User: A tryptophan sits on one of the target's strands, in a site that also takes in a helical stretch. The target is a 2'-5' RNA ligase family protein from Nocardioidaceae, and the design is a 63-residue minibinder.

Target sequence: MALAVCLLLDPPADAVVRRLWARLEEAGVPSLASHTHGRHVPHLTYASLRTWDLAAVTAALSALPAGPPMRLHLDGLGVFRRSRCWLAPALTPDLEPRQRAVAEAAVATGADLHKHYRPGEWTPHVTLAPRLHLDQLPVVAHLVNDVLPLVTTASRAALIDTSTGDRHGLPHLV

Starting binder: MNWIIIIYMSSTVSGGGESYSVEVVISNEDGKYIFYFTVSDKDLIEKIIEIILERFEEFERRR

The two are predicted to dock like this:
Amino acid sequence: MALAVCLLLDPPADAVVRRLWARLEEAGVPSLASHTHGRHVPHLTYASLRTWDLAAVTAALSALPAGPPMRLHLDGLGVFRRSRCWLAPALTPDLEPRQRAVAEAAVATGADLHKHYRPGEWTPHVTLAPRLHLDQLPVVAHLVNDVLPLVTTASRAALIDTSTGDRHGLPHLV
Amino acid sequence: MNWIIIIYMSSTVSGGGESYSVEVVISNEDGKYIFYFTVSDKDLIEKIIEIILERFEEFERRR
Repeated sequence: MALAVCLLLDPPADAVVRRLWARLEEAGVPSLASHTHGRHVPHLTYASLRTWDLAAVTAALSALPAGPPMRLHLDGLGVFRRSRCWLAPALTPDLEPRQRAVAEAAVATGADLHKHYRPGEWTPHVTLAPRLHLDQLPVVAHLVNDVLPLVTTASRAALIDTSTGDRHGLPHLV
Repeated sequence: MNWIIIIYMSSTVSGGGESYSVEVVISNEDGKYIFYFTVSDKDLIEKIIEIILERFEEFERRR
């Protein structure tokens, strides 16, 4: 159970990632589409909070200066062995500072930040499958090769309850 | 063994046909291993990645 501060993909990239999720399912690789509550959307997570006050977090993130839309250039397929696989955004100079501002604002409310989202320890990613056996990676690479590079401009953010899929919009955060 | 694996894939189409370039980067606490290959047959990408992963796991067990 967590509250995720998420950057949402633009509609064309959202459609591409959802189709990729479906192709993974057809190949026998459970994707985010079938995971837990089944209401997942393609996204990049800036911060994951283990405990939170929703009103306080919403207020703190609403007080951050609005940023320009975030351009993501997804050009790699990442994997941690026996863990999730994901699309890797290219390193850009604006992504880490924005993540840092979001994480620090959330922590300032007293929220408990997941260790992997501490500034400096964050690996940005767009999840494809929550658990991948390493012997499945070649078939996933085959499928992903068809859609990379994938460029998207993320102009919307949301707070997402990971246990239910419920969203609370944060349109000014991007 | 705790690895992060990132696979970068690109393709070009020219007068001679399709060319696929693949870079497999495996990173852990001990170092970074980079495997790079180019093929003209897309189906070879999957097979070569499979070989790389199998041999790397075997190599790491023997260290």

How do they meet?

Expert: The binder's first strand pairs with a target strand, through backbone hydrogen bonds from I5 to target V79 and from I7 to target L77. Binder I4 and I6 rest on that tryptophan, W86, while the binder's helix lies across target P138. Every structure and outcome here reflects a prediction model's view of the interface rather than a lab measurement. Each trial starts from the best design so far, the parent sequence.

User: In the binder's strand, I6 touches target W86, and M9 touches target A141, V144 and N145. Does I6A/M9F tighten or loosen the modelled complex?

Expert: It loosens the modelled complex, so the parent sequence stays. The binder cannot be placed reliably enough to read new contacts. Alanine may leave W86 poorly covered, but this trial alone cannot separate the swaps.

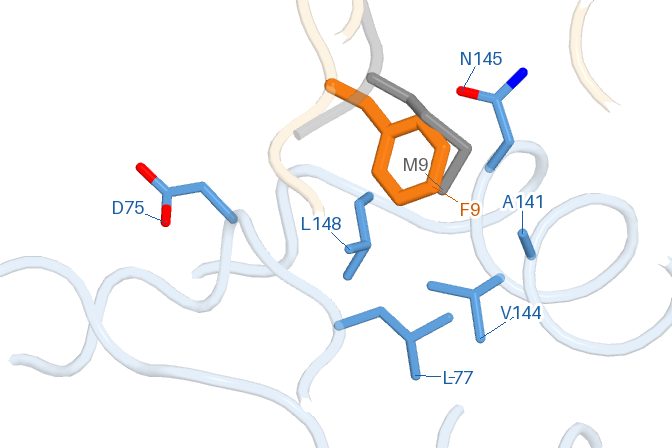
M9F near target A141, V144, N145 and L148, with the old side chain gray, the new one orange and target residues blue. The close-ups each come from a single predicted structure, whose polar contacts are dashed; the text follows the consensus of the predictions, so the two can differ.

User: D43, in the binder's helix, only grazes target H142. Is D43N likely to hurt the interaction?

Expert: No, the predicted interaction stays about the same, and the swap is not kept. Asparagine also just brushes H142, so the charge seems to matter little here.

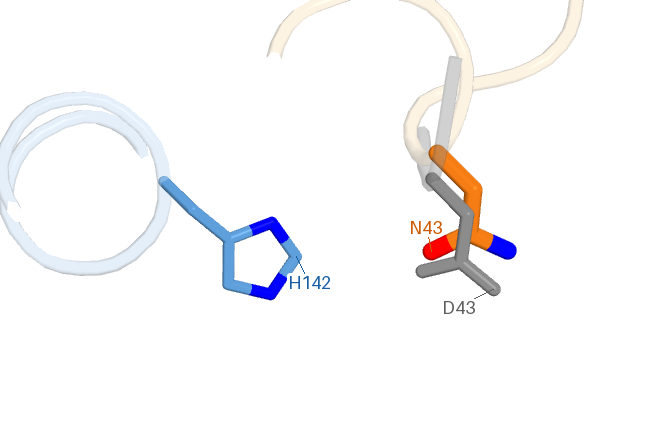
D43N beside target H142.

User: Binder I49, also helical, rests on target P138. Up, down or flat: predicted binding after I49M?

Expert: Essentially flat, so I49 stays. Methionine reaches target L137 and A141 as well as P138, while binder I7 picks up target L77 and binder K42 picks up target N145. The added contacts bring no clear computed benefit.

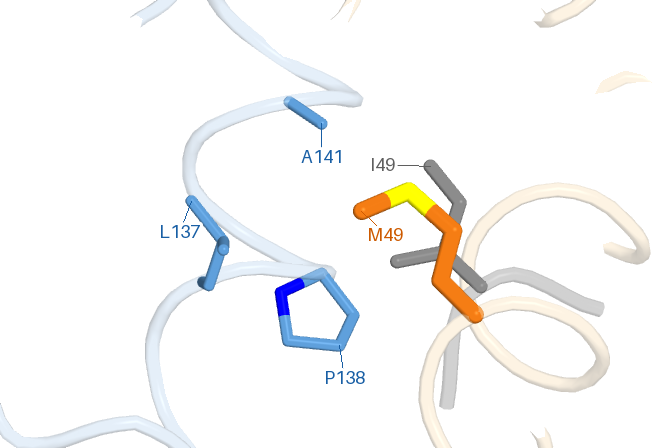
I49M with target L137, P138 and A141.

User: Back to binder M9, against target A141, V144 and N145. Any binding penalty from M9F alone?

Expert: None; it's a predicted bonus, and M9F enters the parent sequence. Phenylalanine keeps A141 and N145 and trades V144 for target L148. A rigid, nonpolar ring may fill this patch better than flexible methionine. This also points to I6A as the harmful swap in the first trial.

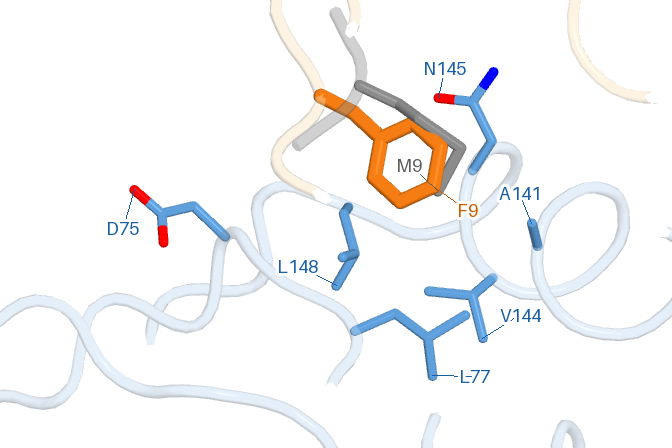
M9F among target L77, A141, V144, N145 and L148.

User: Next door on the strand, binder Y8 lies over target D75 and G76. Does Y8N tighten or loosen the complex?

Expert: It loosens it in the model, and Y8 stays. Asparagine hardly reaches either residue. Glycine leaves the target backbone exposed, and a broad ring probably covers it better than a short amide.

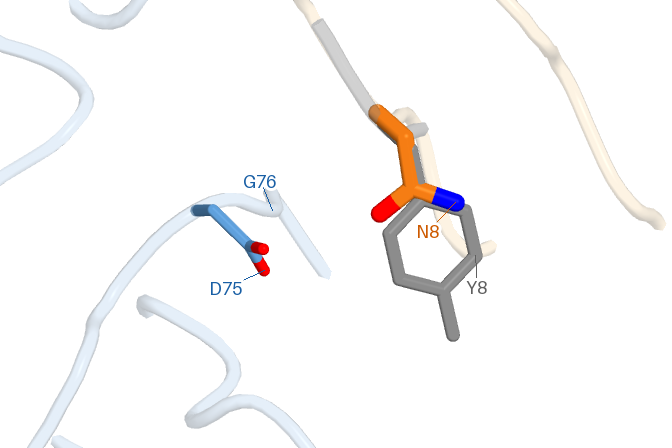
Y8N with target D75 and G76.

User: F56, in the binder's helix, has no lasting contact with the target. Is F56W likely to hurt?

Expert: No, it is predicted to help, and it is carried forward. Tryptophan makes no consistent target contact either, so the contacts don't explain the gain.

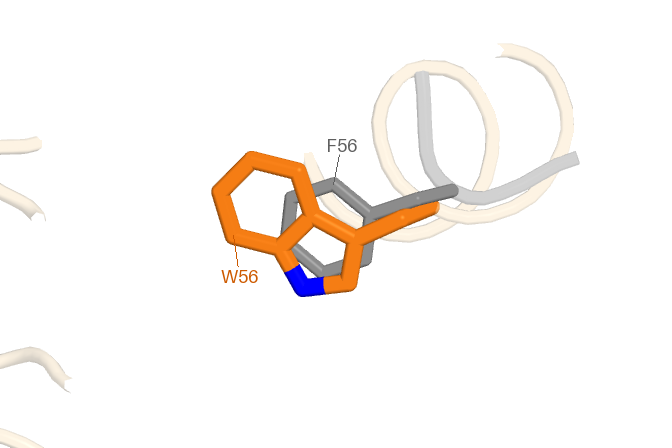
F56W, with no target residue close enough to draw.

User: On the same helix, L53 sits against target L134, L137 and P138. Is binding up, down or flat after L53Y?

Expert: Down in the prediction, so leucine stays. Tyrosine holds L134 and L137 but loses P138. Binder I49 shifts from P138 to L137, binder I5 loses L137, and binder F9 loses target L148, although binder E46 gains target H142. The larger ring seems to disturb how the surrounding nonpolar side chains fit.

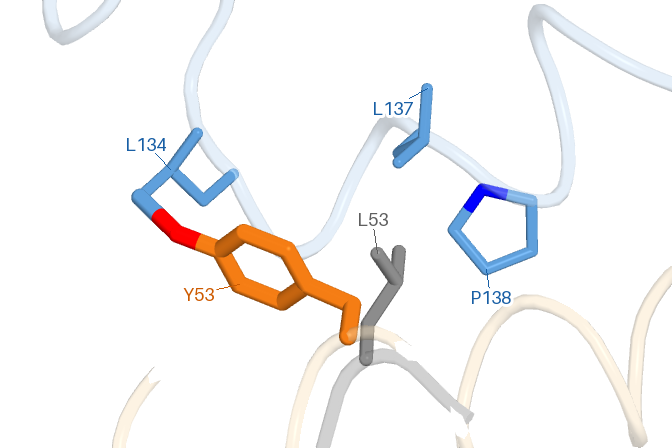
L53Y with target L134, L137 and P138.

User: In the parent sequence, M1 in the binder's opening loop makes a backbone hydrogen bond to target R81. Any penalty from M1D?

Expert: None predicted, and no bonus either, so M1 remains. Aspartate keeps the hydrogen bond, lies against R81 and forms a salt bridge with it. At a chain end, that attraction may be offset by lost hydration and mobility.

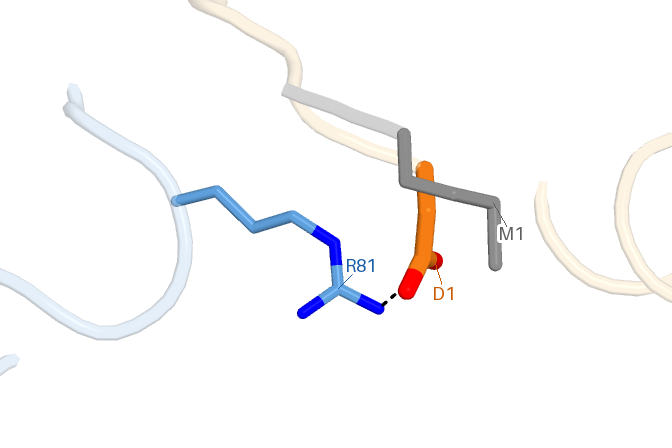
M1D beside target R81.

User: Binder E50 leans on target P138 from the helix. Does E50S tighten or loosen the complex?

Expert: Neither; the modelled complex scores about as well as before, and E50 stays. Serine only skims P138, which suggests that the glutamate's contact contributes little.

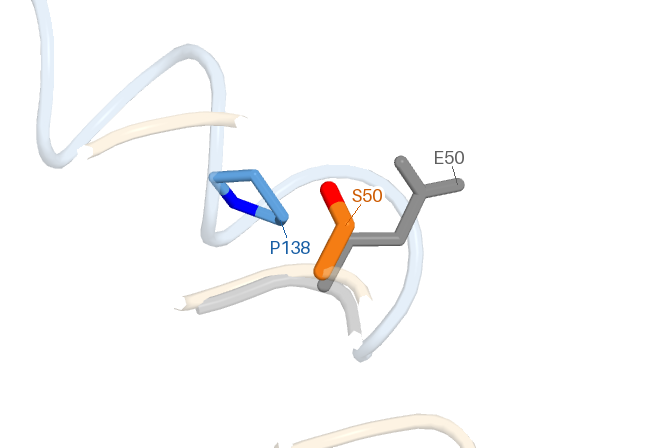
E50S beside target P138.

User: Binder I5 pairs its backbone with target V79 and touches target L137. Would I5L hurt the interaction?

Expert: No, it is expected to help, and it joins the parent sequence. Leucine keeps both contacts and also nestles against V79. Elsewhere, binder I6, I7 and E46 gain contacts with target G76, L77 and H142, respectively. Moving the side chain's branch one carbon outward may let the paired strands settle more snugly.

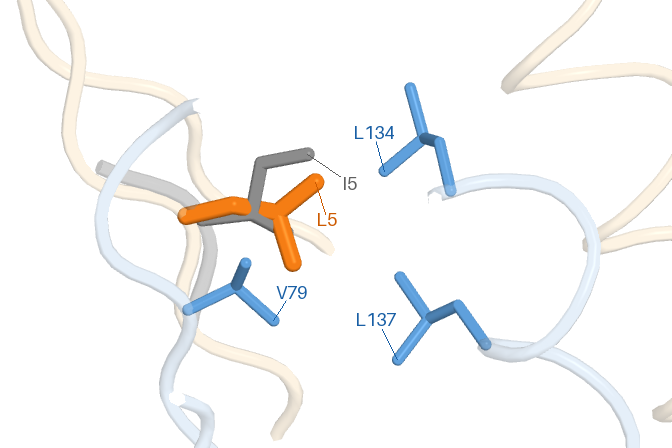
I5L with target V79, L134 and L137.

User: Binder I6 now covers target G76 and W86. Up, down or flat after I6N?

Expert: Predicted binding is far down, and the swap is dropped. No dependable placement of the binder emerges, so its contacts are unknown. A polar amide is probably a poor partner for the tryptophan ring, and asparagine also favors strands less than isoleucine does.

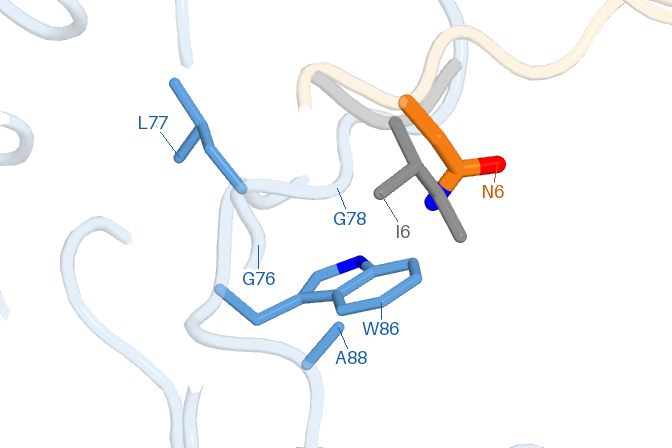
I6N near target G76, G78, W86 and A88.

User: On the same face of the strand, binder I4 touches target F80 and W86. Any penalty from I4F?

Expert: Yes, a large predicted penalty, so I4 stays. Phenylalanine touches F80 but loses W86. Binder W3 also loses target V79, and binder I6 loses target G76. Despite its aromatic neighbors, the ring may be too bulky to sit where isoleucine does.

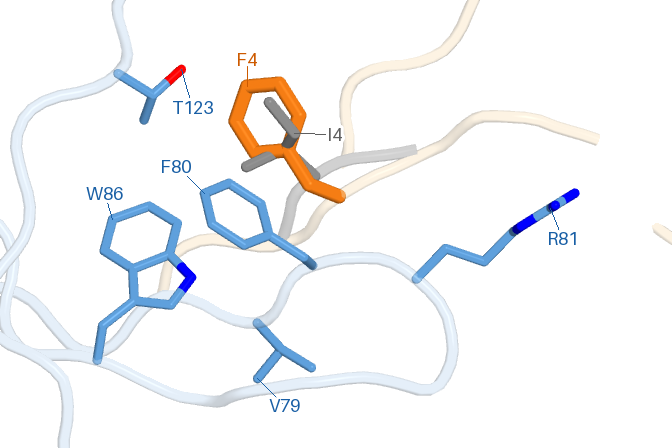
I4F near target V79, F80, R81 and W86.

User: Binder F9 meets target A141, N145 and L148, and binder E50 meets target P138. Does F9Y/E50L tighten or loosen the complex?

Expert: It loosens the modelled complex greatly, and neither swap is kept. Tyrosine retains those neighbors and adds a hydrogen bond to the A141 backbone. Leucine still touches P138, but binder I49 no longer does. Burying a hydroxyl might cost more than the bond repays, or leucine might displace I49; neither swap is tested alone.

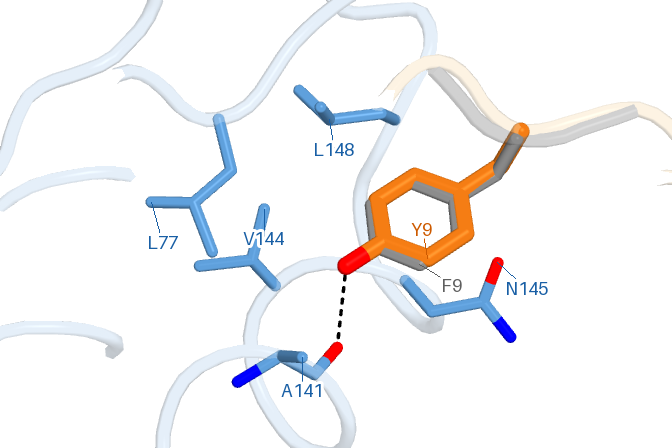
F9Y among target A141, V144, N145 and L148.

User: Returning to binder I49 on target P138, is I49V likely to hurt?

Expert: Yes, it is predicted to hurt badly, so isoleucine stays. Valine still touches P138, while binder I6 slips from target G76 to G78. Since methionine is tolerated, this position may need more reach than valine offers, though such small contact changes hardly explain so large a loss.

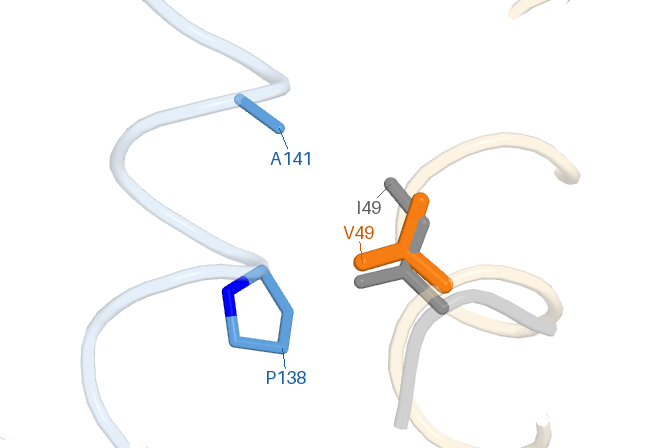
I49V with target P138 and A141.

User: Neither R55 in the binder's helix nor R63 at its tail steadily touches the target. Up, down or flat after R55K/R63N?

Expert: Up, by the prediction, and both swaps enter the parent sequence. The new residues also lack steady target contacts. Together they reduce the binder's positive charge, but the interface offers no explanation, and neither can take the credit alone.

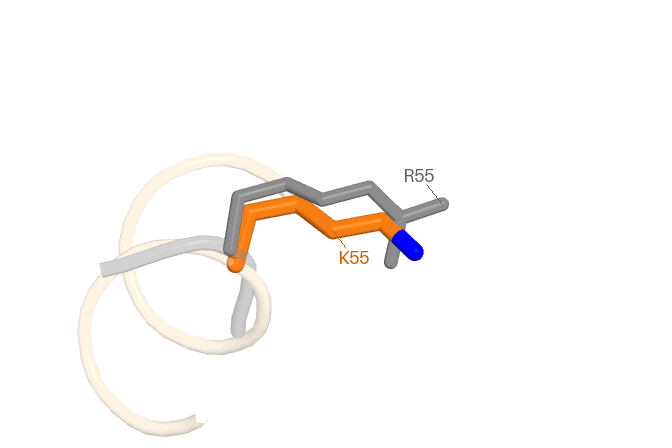
R55K, with no target residue near enough to show.

User: Again at binder I6, over target G76 and W86: any penalty from I6L?

Expert: Yes, a computed penalty, and I6 stays. Leucine keeps W86 but loses G76, and binder E46 loses target H142. Alongside the alanine and asparagine results, this suggests that the position needs isoleucine's shape, branched next to the backbone, as well as its nonpolar bulk.

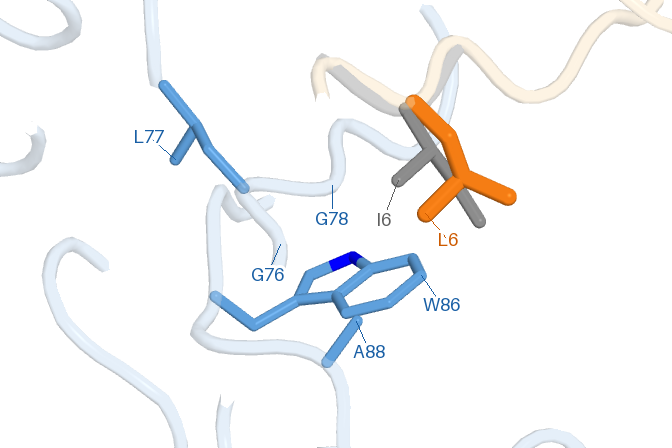
I6L near target G76, G78, W86 and A88.

User: W3, in the binder's opening loop, touches target V79, R81 and L134 and pairs its backbone with R81. Binder I49 rests on target P138. Does W3T/I49V tighten or loosen the complex?

Expert: It loosens the modelled complex sharply, and the parent sequence stands. Threonine keeps its R81 contacts but loses V79 and L134, while valine touches target L137 and P138. Binder W56 now meets V79 and R81, and binder E60 lies against R81. Binder M1 loses its hydrogen bond to R81, and binder L5 and I6 lose target L137 and G76, respectively. Removing the large ring may let its neighbors rearrange, but I49V is already very damaging alone, so the cost of W3T is uncertain.

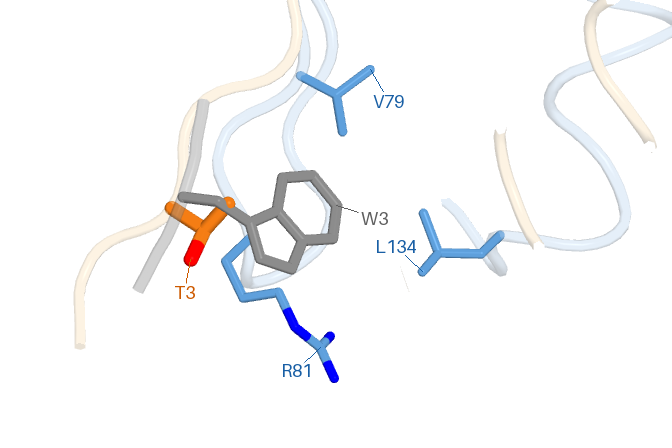
W3T with target V79, R81 and L134.

User: Which design comes out best overall?

Expert: The one carrying I5L/M9F/R55K/F56W/R63N. It is predicted to bind far better than the start, and its interface is modelled with confidence.

Final binder: MNWILIIYFSSTVSGGGESYSVEVVISNEDGKYIFYFTVSDKDLIEKIIEIILEKWEEFERRN

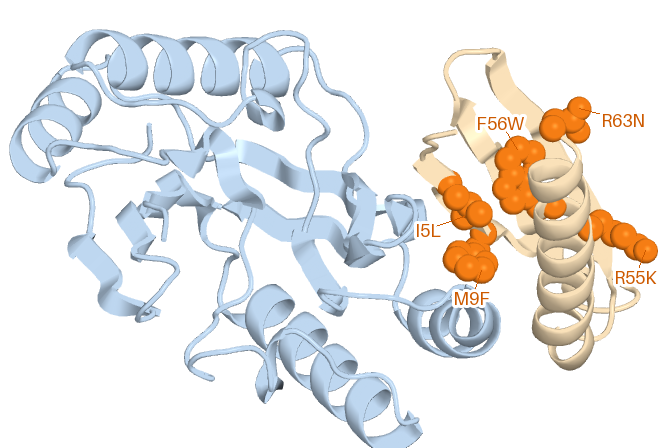
The whole final complex, with the target pale blue, the binder pale orange and side chains that differ from the start as orange spheres.

User: What does this target want from a binder?

Expert: The predictions favor a strand that pairs with the backbone of target L77 and V79 and carries closely fitted nonpolar side chains. On one face, they prefer isoleucine at binder positions 4 and 6 against target W86, and tyrosine at 8 over target D75 and G76. On the other, they prefer leucine at 5 against target V79 and L137, and phenylalanine at 9 against target A141, N145 and L148.

The binder's helix does best with isoleucine or methionine at 49 and leucine at 53, covering the area around target P138. Binder K42 and E60 form modelled salt bridges with target D146 and R81, though their worth is untested. Binder W56 and the K55/N63 pair are favored without steady target contact, and the single swaps at 1, 43 and 50 make little difference.

The predictions argue against alanine, asparagine or even leucine at binder position 6, a short polar residue at 8, valine at 49, and the aromatic rings tried at 4 and 53. They favor side chains that fit without unsettling their neighbors over those that merely add contacts.